A tyrosine on one of the target's helices, with lysines close by, meets both chains of the antibody Fv examined here. The target is a bacterial ACB domain-containing protein, possibly just one domain of it. All structures and effects on binding come from computational prediction, not from experiment.

Target sequence: MSDTKKKFEAAAAAVLKAKKDPGSDMKLKLYAHYKQGTEGDVQGDKPGFTDFVNRAKYEAWAKLKGMSADDAQNAYIKLVDRITRE

Starting antibody: VH: EVQLVQSGAEVKKPGASVKVSCKASGYTLTDYLIHWVRQAPGQGLEWIGGIVPKNGETKYRQKFQGRVTMTADTSTSTVYMELSSLRSEDTAVYYCARDELYYRRGGVFLVTDVWGQGTLVTVSS VL: DVQVTQSPSSLSASVGDRVTITCRSSQSLKDAYDIILLSWYLHKPGKAPQLLIYEGSKLQSGVPDRFSGSGSGTDFTLTISSLQPEDFATYYCMQSISSSYTFGQGTKVEIK

Predicted starting complex, target first:
Amino acid sequence: MSDTKKKFEAAAAAVLKAKKDPGSDMKLKLYAHYKQGTEGDVQGDKPGFTDFVNRAKYEAWAKLKGMSADDAQNAYIKLVDRITRE
Amino acid sequence: EVQLVQSGAEVKKPGASVKVSCKASGYTLTDYLIHWVRQAPGQGLEWIGGIVPKNGETKYRQKFQGRVTMTADTSTSTVYMELSSLRSEDTAVYYCARDELYYRRGGVFLVTDVWGQGTLVTVSS
Amino acid sequence: DVQVTQSPSSLSASVGDRVTITCRSSQSLKDAYDIILLSWYLHKPGKAPQLLIYEGSKLQSGVPDRFSGSGSGTDFTLTISSLQPEDFATYYCMQSISSSYTFGQGTKVEIK
Repeated sequence: MSDTKKKFEAAAAAVLKAKKDPGSDMKLKLYAHYKQGTEGDVQGDKPGFTDFVNRAKYEAWAKLKGMSADDAQNAYIKLVDRITRE
Repeated sequence: EVQLVQSGAEVKKPGASVKVSCKASGYTLTDYLIHWVRQAPGQGLEWIGGIVPKNGETKYRQKFQGRVTMTADTSTSTVYMELSSLRSEDTAVYYCARDELYYRRGGVFLVTDVWGQGTLVTVSS
Repeated sequence: DVQVTQSPSSLSASVGDRVTITCRSSQSLKDAYDIILLSWYLHKPGKAPQLLIYEGSKLQSGVPDRFSGSGSGTDFTLTISSLQPEDFATYYCMQSISSSYTFGQGTKVEIK
């Protein structure tokens, strides 16, 4: 397991223990970087307008299209570090 | 600390409209979604629809489509639900409720975690 | 429309009793990420509904651990291990897998 992947997995465990609510934008960023770092580019059809949560998830992930798994994992680690320092 | 405070009880005649307000405090309205639920006397809870306050997007249960309008005023941290063409069957307690975006590894989803105190709307001739 | 049906519609119980309420969905409430989108609420007349259980089995912060939820897919159970005086209320399950939420019809728990 690469050093980045080990840190990424540790961050994923640590974020579950965060005490402060990081807000909806941060939660969508966490989701998007996790998906990009583990599954690559966005998959499936864009959800319709009436499914605004799933559309927001899709759009957040789609913004990261082309980002490498390492870059996504490093970004995820940084996001988690920011919300857990508080 | 986190609260949704609704406007007071209303008495309306059939055919009128009612507009119920729901003021958010203790959190940032635009970080969450708001939806509305009602309970008629002797009945269970019935979902009416919801709004994304950040951008004004709405979704209504088909039963209410064309009669309900939800709006948000982010400057006052308040959402509104207006129901028109009132019938006696619309007599109910109306609740606003907050959907929080929950995150766990690999997923995000909504949980309805905070509710307003309710607003009684009585429709009588 | 995703429908959820509760059983029983009402029950009578004494303080200290174990109470079991079921909720059955017309389709799976598990999303593409294996998240179960079923919640349980407690509702007393004149009060706001209160979230008890989310994700089918996760206890909401501040809710006593005598409440538990179980199930997967389409069949769900809310259990109160030892009923307390404050637990006499109507209980609802709610599905949120679709963007049009639906509630079960409710289960009224009354003191015997």

Numbering runs sequentially along each chain, and heavy-chain and light-chain residues always belong to the antibody. The tyrosine is target Y31, contacted by heavy-chain Y103 and V108 in CDR-H3 and by light-chain Y33 in CDR-L1. Each step is made on the baseline, the best design so far, and compared with it.

The first step is heavy-chain Y103N. This tyrosine lies against target V15, K27, L30 and Y31 and hydrogen-bonds to target Y76. Predicted binding is reduced, and the starting design remains the baseline. The variant cannot be placed reliably, but asparagine is probably too short and polar to replace the ring.

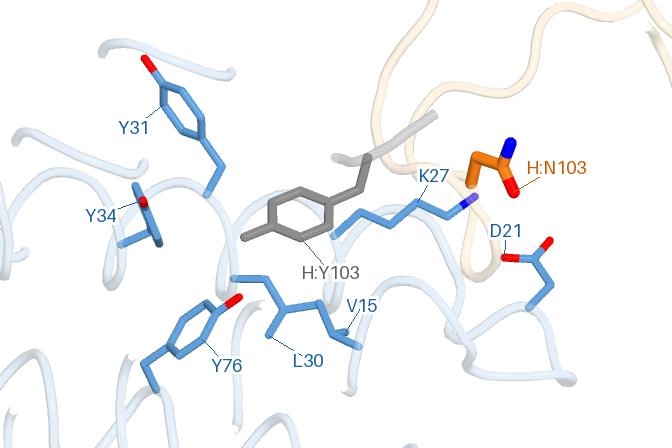
Heavy-chain Y103N is overlaid on the earlier pose, with the old side chain gray, the new one orange and target residues, including V15, L30 and Y76, blue. Dashes in these pictures mark polar contacts in a single prediction; the description keeps to bonds found in a majority of the models.

Step two combines heavy-chain L33V, L101S and V108W. L33, in CDR-H1, touches target F52. In CDR-H3, L101 rests on target S24, K27 and L28, and V108 on target Y31 and K57, each also hydrogen-bonding to its lysine through the backbone. The modelled interface deteriorates, and the set is dropped. No dependable pose emerges. Trimming the leucines may leave gaps and tryptophan may crowd its neighbours, but the effects cannot be separated.

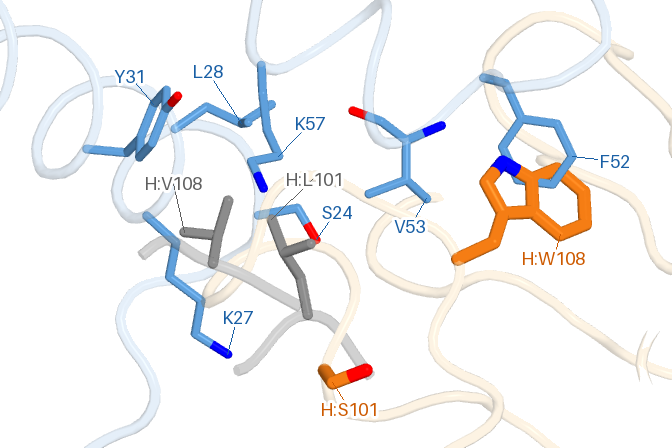
Heavy-chain V108W and L101S are overlaid on the earlier pose near target K27, L28, Y31 and K57.

Step three makes heavy-chain L101T, Y103F and L110Y, all in CDR-H3. The old residues contact target L28, Y76 and V53 respectively, among others. The combination is predicted to weaken binding and is discarded. Its contacts are uncertain, and the missing tyrosine hydroxyl is only one possible cause.

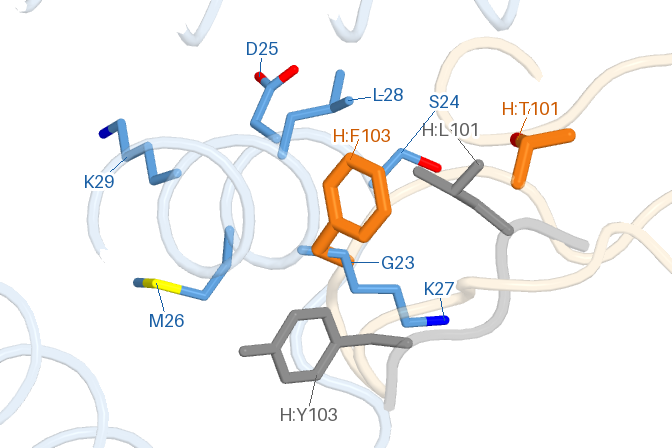
Heavy-chain Y103F and L101T are superimposed on the earlier pose beside target S24, K27 and L28.

Step four brings heavy-chain Y32F, E100R and F109Y. Y32, in CDR-H1, hydrogen-bonds to target D21. In CDR-H3, E100 forms a salt bridge with target K27 while sitting near the negative target D21, and F109 has no steady contact. Predicted binding is reduced, so the baseline stands. Arginine might repel the lysine, though with several substitutions and no reliable pose this is conjecture.

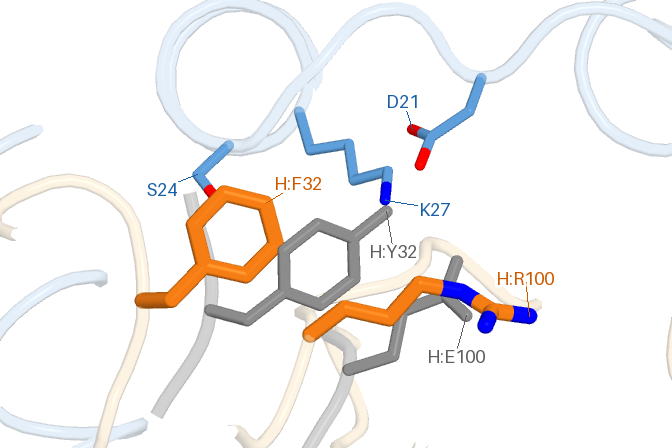
Heavy-chain E100R and Y32F appear with target D21, S24 and K27.

Step five, heavy-chain Y103V, puts a small hydrophobic group in place of the ring that reaches target L30 and Y76. The modelled interface deteriorates, and tyrosine stays. The placement is uncertain, but the result suggests that hydrophobicity without reach is insufficient here.

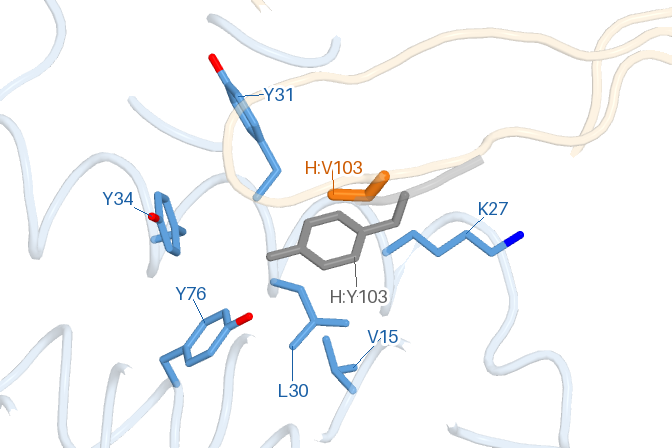
Heavy-chain Y103V is shown among target V15, K27, L30 and Y76.

Step six joins heavy-chain G107S in CDR-H3 with light-chain A32S in CDR-L1 and K58N in CDR-L2. The glycine only grazes target Y31, and neither light-chain residue has a steady contact. Predicted binding is improved, and all three substitutions enter the baseline.

The new residues touch no more than the old ones did. Elsewhere, heavy-chain R105 gains contact with target L16, while heavy-chain D31, Y32 and E57 lose their polar links to target S24, D21 and R55 respectively. These contacts do not explain the gain, which may reflect a shift in loop shape.

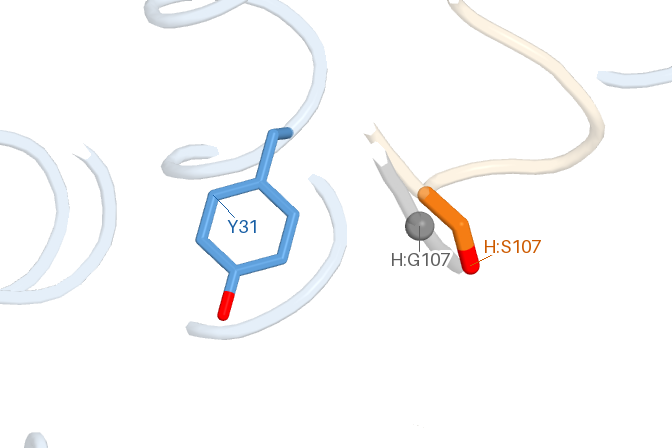
Heavy-chain G107S sits beside target Y31.

Step seven makes heavy-chain D31M, Y103F and L110Y. D31, in CDR-H1, now brushes target F52, Y103 retains its hydrogen bond to target Y76, and L110 lies on target V53. The modelled interface deteriorates, and none is kept. Heavy-chain M31 skims target S24 and D25, and Y110 still meets target V53. Heavy-chain F103 keeps target V15 and L30 but loses K27 and the bond to Y76. This suggests a role for the hydroxyl, although no variant tests it alone.

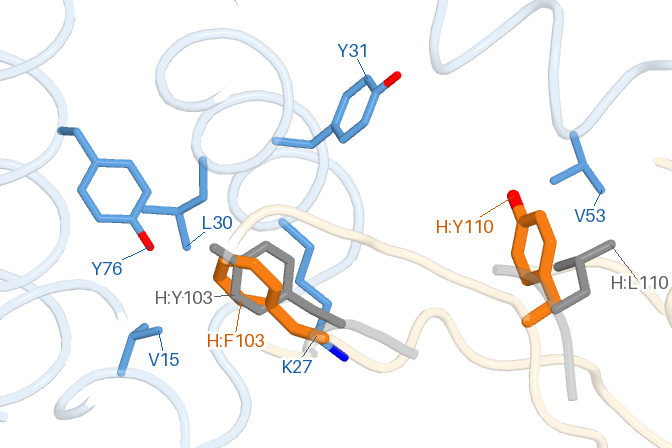
Heavy-chain Y103F and L110Y are drawn with target V15, L30, V53 and Y76.

Step eight is heavy-chain G106V, at a CDR-H3 glycine in light contact with target Y31 and Y34. Predicted binding is greatly reduced, and glycine is retained. No trustworthy pose results. Valine may lack room, or the loop may need backbone angles that glycine adopts most easily.

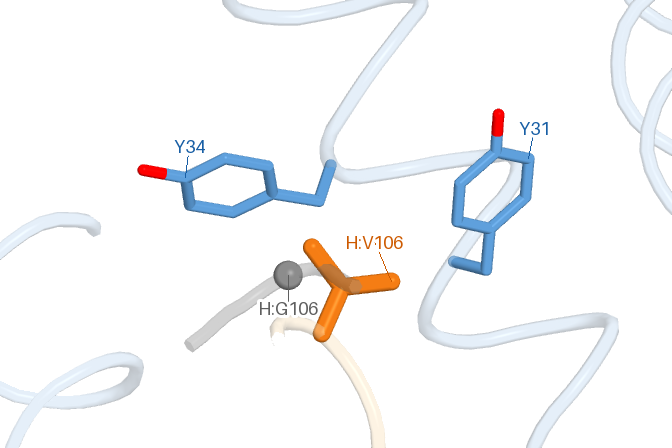
Heavy-chain G106V is seen next to target Y31 and Y34.

Step nine, heavy-chain E100N, removes the charge from a residue that now only grazes target S24 and K27. Predicted binding is essentially unchanged, and the baseline keeps glutamate. Asparagine makes similarly faint contact with target D21 and K27, so the charge seems to contribute little in this design.

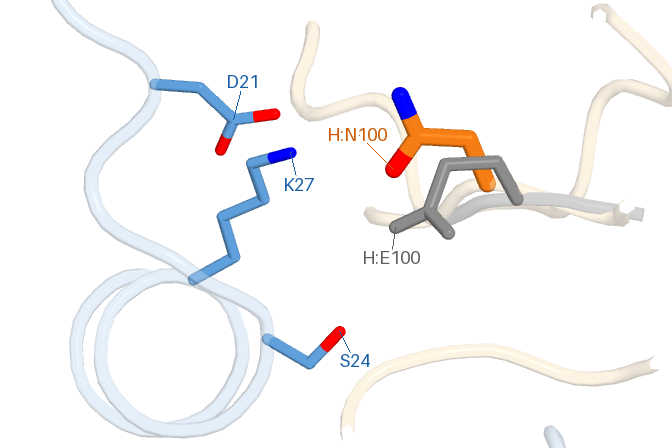
Heavy-chain E100N appears near target D21, S24 and K27.

Step ten, heavy-chain G106A, adds just a methyl group to the glycine beside target Y31 and Y34. The modelled interface deteriorates sharply, and the substitution is dropped. The complex has no well-defined arrangement. Since even alanine is costly, valine's branching was probably not the main problem, and the position appears to need glycine itself.

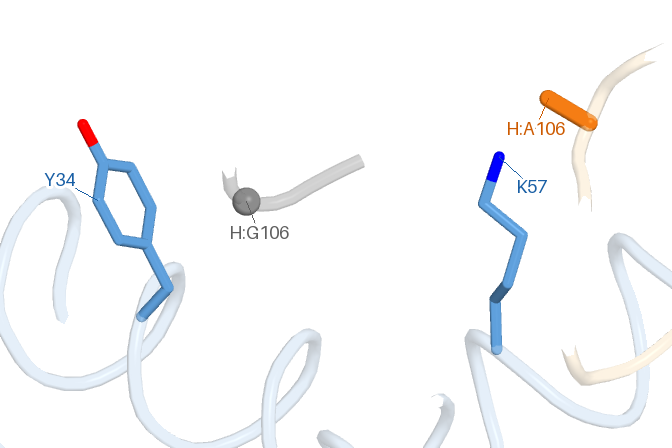
Heavy-chain G106A is overlaid on the earlier pose with target Y34 and K57.

Step eleven is heavy-chain L101H, at the leucine lying across target S24, K27 and L28. It is predicted to weaken binding greatly, so leucine stays. The new contacts cannot be read with confidence. A flat, polar imidazole plausibly fits poorly against a leucine and the hydrocarbon stem of a lysine.

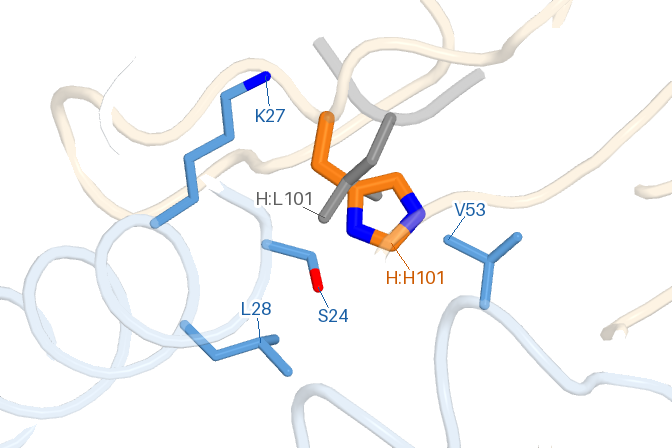
Heavy-chain L101H is shown with target S24, K27, L28 and V53.

Step twelve is light-chain Y33E. In the baseline, this tyrosine leans on target Y31 and K57. The modelled interface improves, and the substitution is carried forward. Glutamate maintains contact with target Y31, adds a hydrogen bond to it, and forms salt bridges with target K35 and K57. A carboxylate likely suits this positive patch better than a neutral ring, enough to offset heavy-chain Y103 losing touch with target V15.

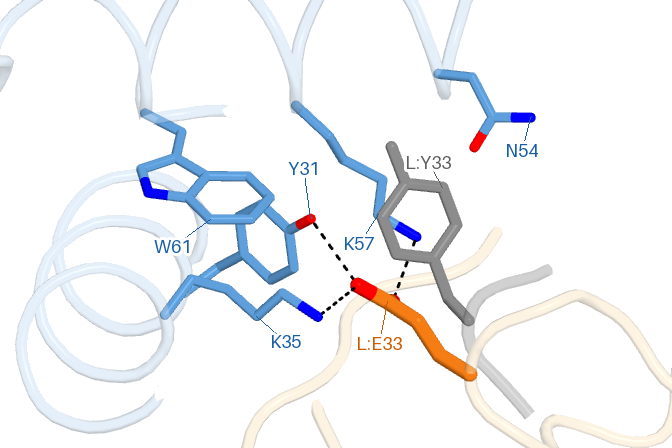
Light-chain Y33E is drawn among target Y31, K35 and K57.

Step thirteen is heavy-chain V108E. The valine nestles against target K27, Y31 and K57, with a backbone hydrogen bond to K57. Predicted binding is sharply reduced, and the baseline is unaltered. No reliable pose is found. Despite the nearby lysines, this position probably faces their nonpolar stems and the tyrosine ring, where a carboxylate would give up water without finding a partner.

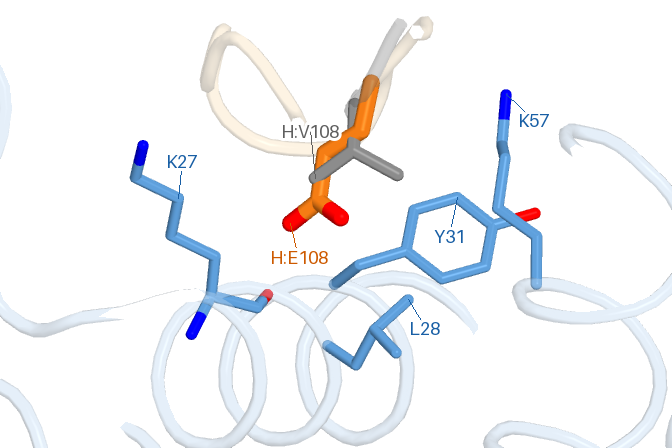
Heavy-chain V108E appears with target K27, L28, Y31 and K57.

Step fourteen, heavy-chain Y32W, enlarges a ring that now rests only on target S24. It is predicted to strengthen binding and joins the baseline. Tryptophan keeps that contact, hydrogen-bonds to target S24, and extends to target V53 and A56. Heavy-chain Y103 also regains target V15. The larger indole seems to bridge a polar residue and a hydrophobic patch that tyrosine did not reach.

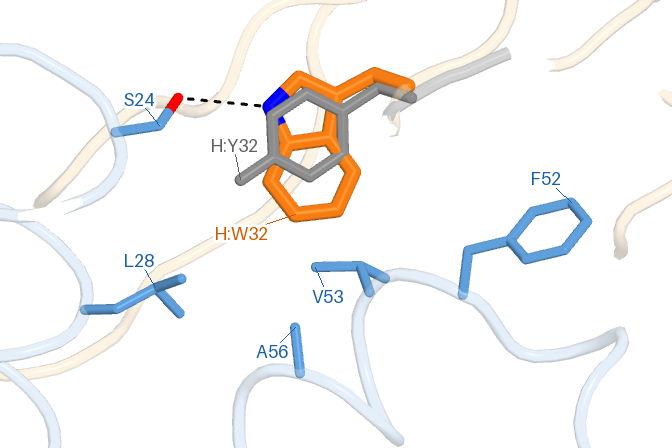
Heavy-chain Y32W is shown beside target S24, V53 and A56.

Step fifteen combines heavy-chain Y103V and G106N with light-chain E33F. The tyrosine contacts target V15, L16, K27, L30 and Y76, the glycine skims target Y31, Y34 and K35, and the glutamate pairs with target K35 and K57. The modelled interface deteriorates severely, and the set is discarded.

Heavy-chain V103 retains only target K27, while heavy-chain N106 meets target Y34. Light-chain F33 lies against target P47, N54 and K57, without the salt bridges. Each substitution could contribute, and both heavy-chain positions have already proved sensitive on their own.

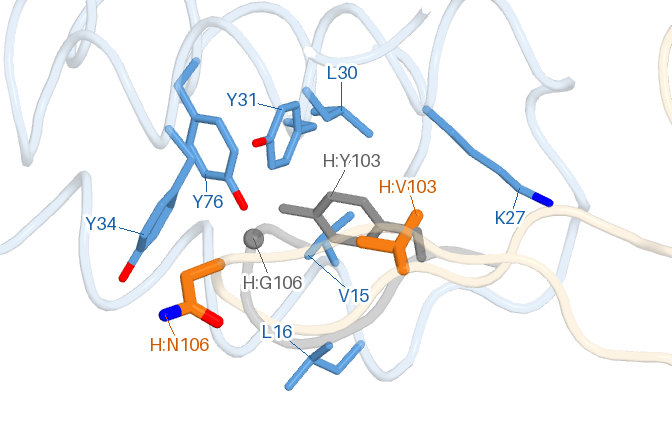
Heavy-chain Y103V and G106N are drawn with target V15, K27, L30, Y34 and Y76.

Step sixteen makes heavy-chain Y102D, R104M and G106S in CDR-H3. All the old contacts are faint: Y102 with target K27, R104 with target L16, and G106 with target Y31, Y34 and K35. Predicted binding is greatly reduced, and the baseline holds. The pose is unresolved. Losing the glycine could be sufficient, so little can be concluded about the other two positions.

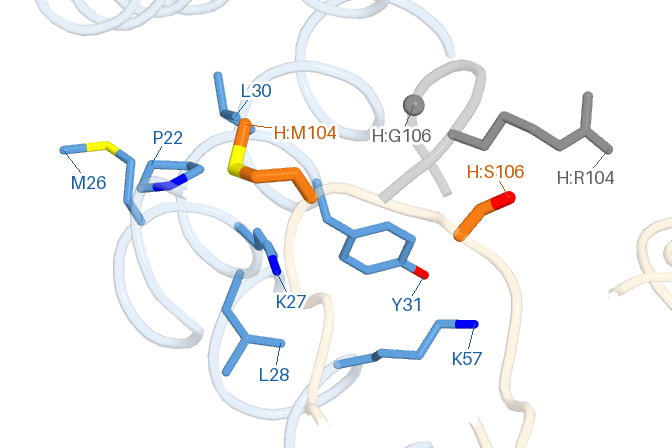
Heavy-chain G106S and R104M are superimposed on the earlier pose near target K27, L30 and Y31.

Step seventeen, heavy-chain Y103E, replaces the ring that lies among target V15, L16, K27 and L30 and bonds to target Y76. The modelled interface deteriorates, and tyrosine remains. Glutamate only brushes target V15, K27 and L30, and the hydrogen bond is gone. A new one from heavy-chain S107 to target K57 does not compensate. Like asparagine and valine, glutamate apparently cannot fill this largely hydrophobic space.

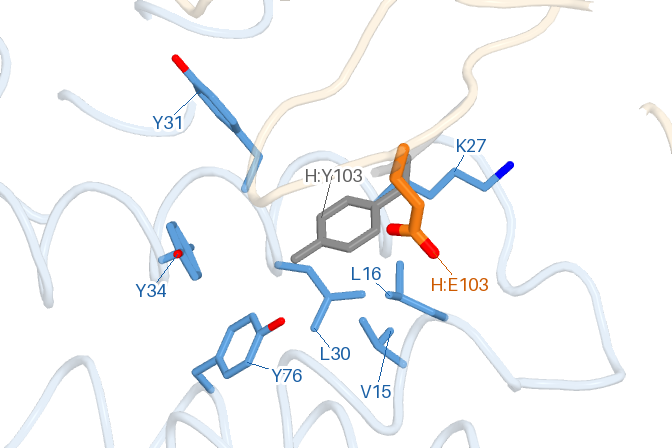
Heavy-chain Y103E is seen among target V15, L16, K27, L30 and Y76.

Step eighteen combines heavy-chain L33I and V108A with light-chain E33R. The leucine touches target F52, the valine target K27, Y31 and K57, and the glutamate target Y31, K35 and K57. Together the substitutions are predicted to weaken binding greatly, and they are dropped. The variant has no dependable placement. Repulsion between arginine and the lysines is plausible, as is lost packing from alanine, but neither is isolated.

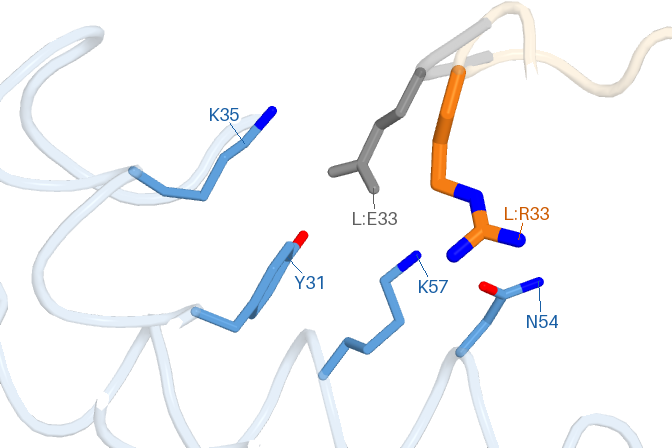
Light-chain E33R is overlaid on the earlier pose with target Y31, K35, N54 and K57.

The best design overall is the baseline from step fourteen, carrying heavy-chain Y32W and G107S and light-chain A32S, Y33E and K58N. Its predicted binding is greatly improved over the start, and its interface is modelled with confidence.

Final antibody: VH: EVQLVQSGAEVKKPGASVKVSCKASGYTLTDWLIHWVRQAPGQGLEWIGGIVPKNGETKYRQKFQGRVTMTADTSTSTVYMELSSLRSEDTAVYYCARDELYYRRGSVFLVTDVWGQGTLVTVSS VL: DVQVTQSPSSLSASVGDRVTITCRSSQSLKDSEDIILLSWYLHKPGKAPQLLIYEGSNLQSGVPDRFSGSGSGTDFTLTISSLQPEDFATYYCMQSISSSYTFGQGTKVEIK

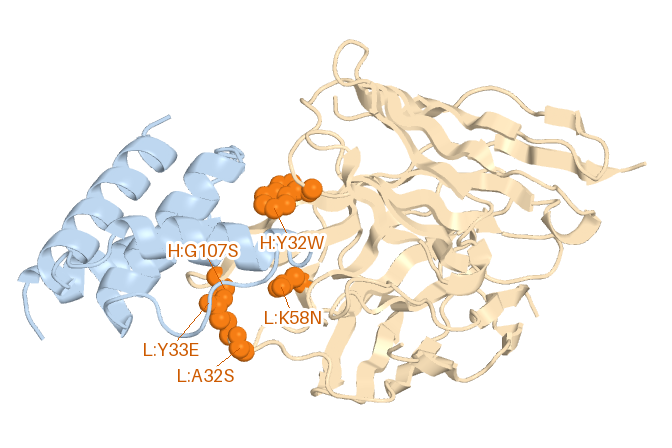
The final complex shows the target in pale blue and the antibody in pale orange, with side chains that differ from the start as orange spheres.

For this target, the predictions favor a CDR-H3 that supplies close packing. Heavy-chain 103 is best as tyrosine, with its ring against target V15, L16, K27 and L30 and a hydrogen bond to target Y76. Heavy-chain L101 and V108 provide aliphatic side chains, plus backbone hydrogen bonds to target K27 and K57, and heavy-chain 106 is best left as glycine despite its faint contacts.

Around that loop, the predictions favor an acidic residue at light-chain 33, facing target Y31, K35 and K57, and tryptophan at heavy-chain 32, spanning target S24, V53 and A56. Heavy-chain L33, V52 and E57 cover target F52, and heavy-chain L110 covers target V53, though none is tested alone. The predictions argue against any side chain at heavy-chain 106, smaller replacements at heavy-chain 103, polar or charged residues at heavy-chain 101 and 108 and, less certainly, a positive charge at light-chain 33. Negative charge appears to help where it can pair with the tips of the target's lysines, while the surface along their stems seems to prefer nonpolar side chains.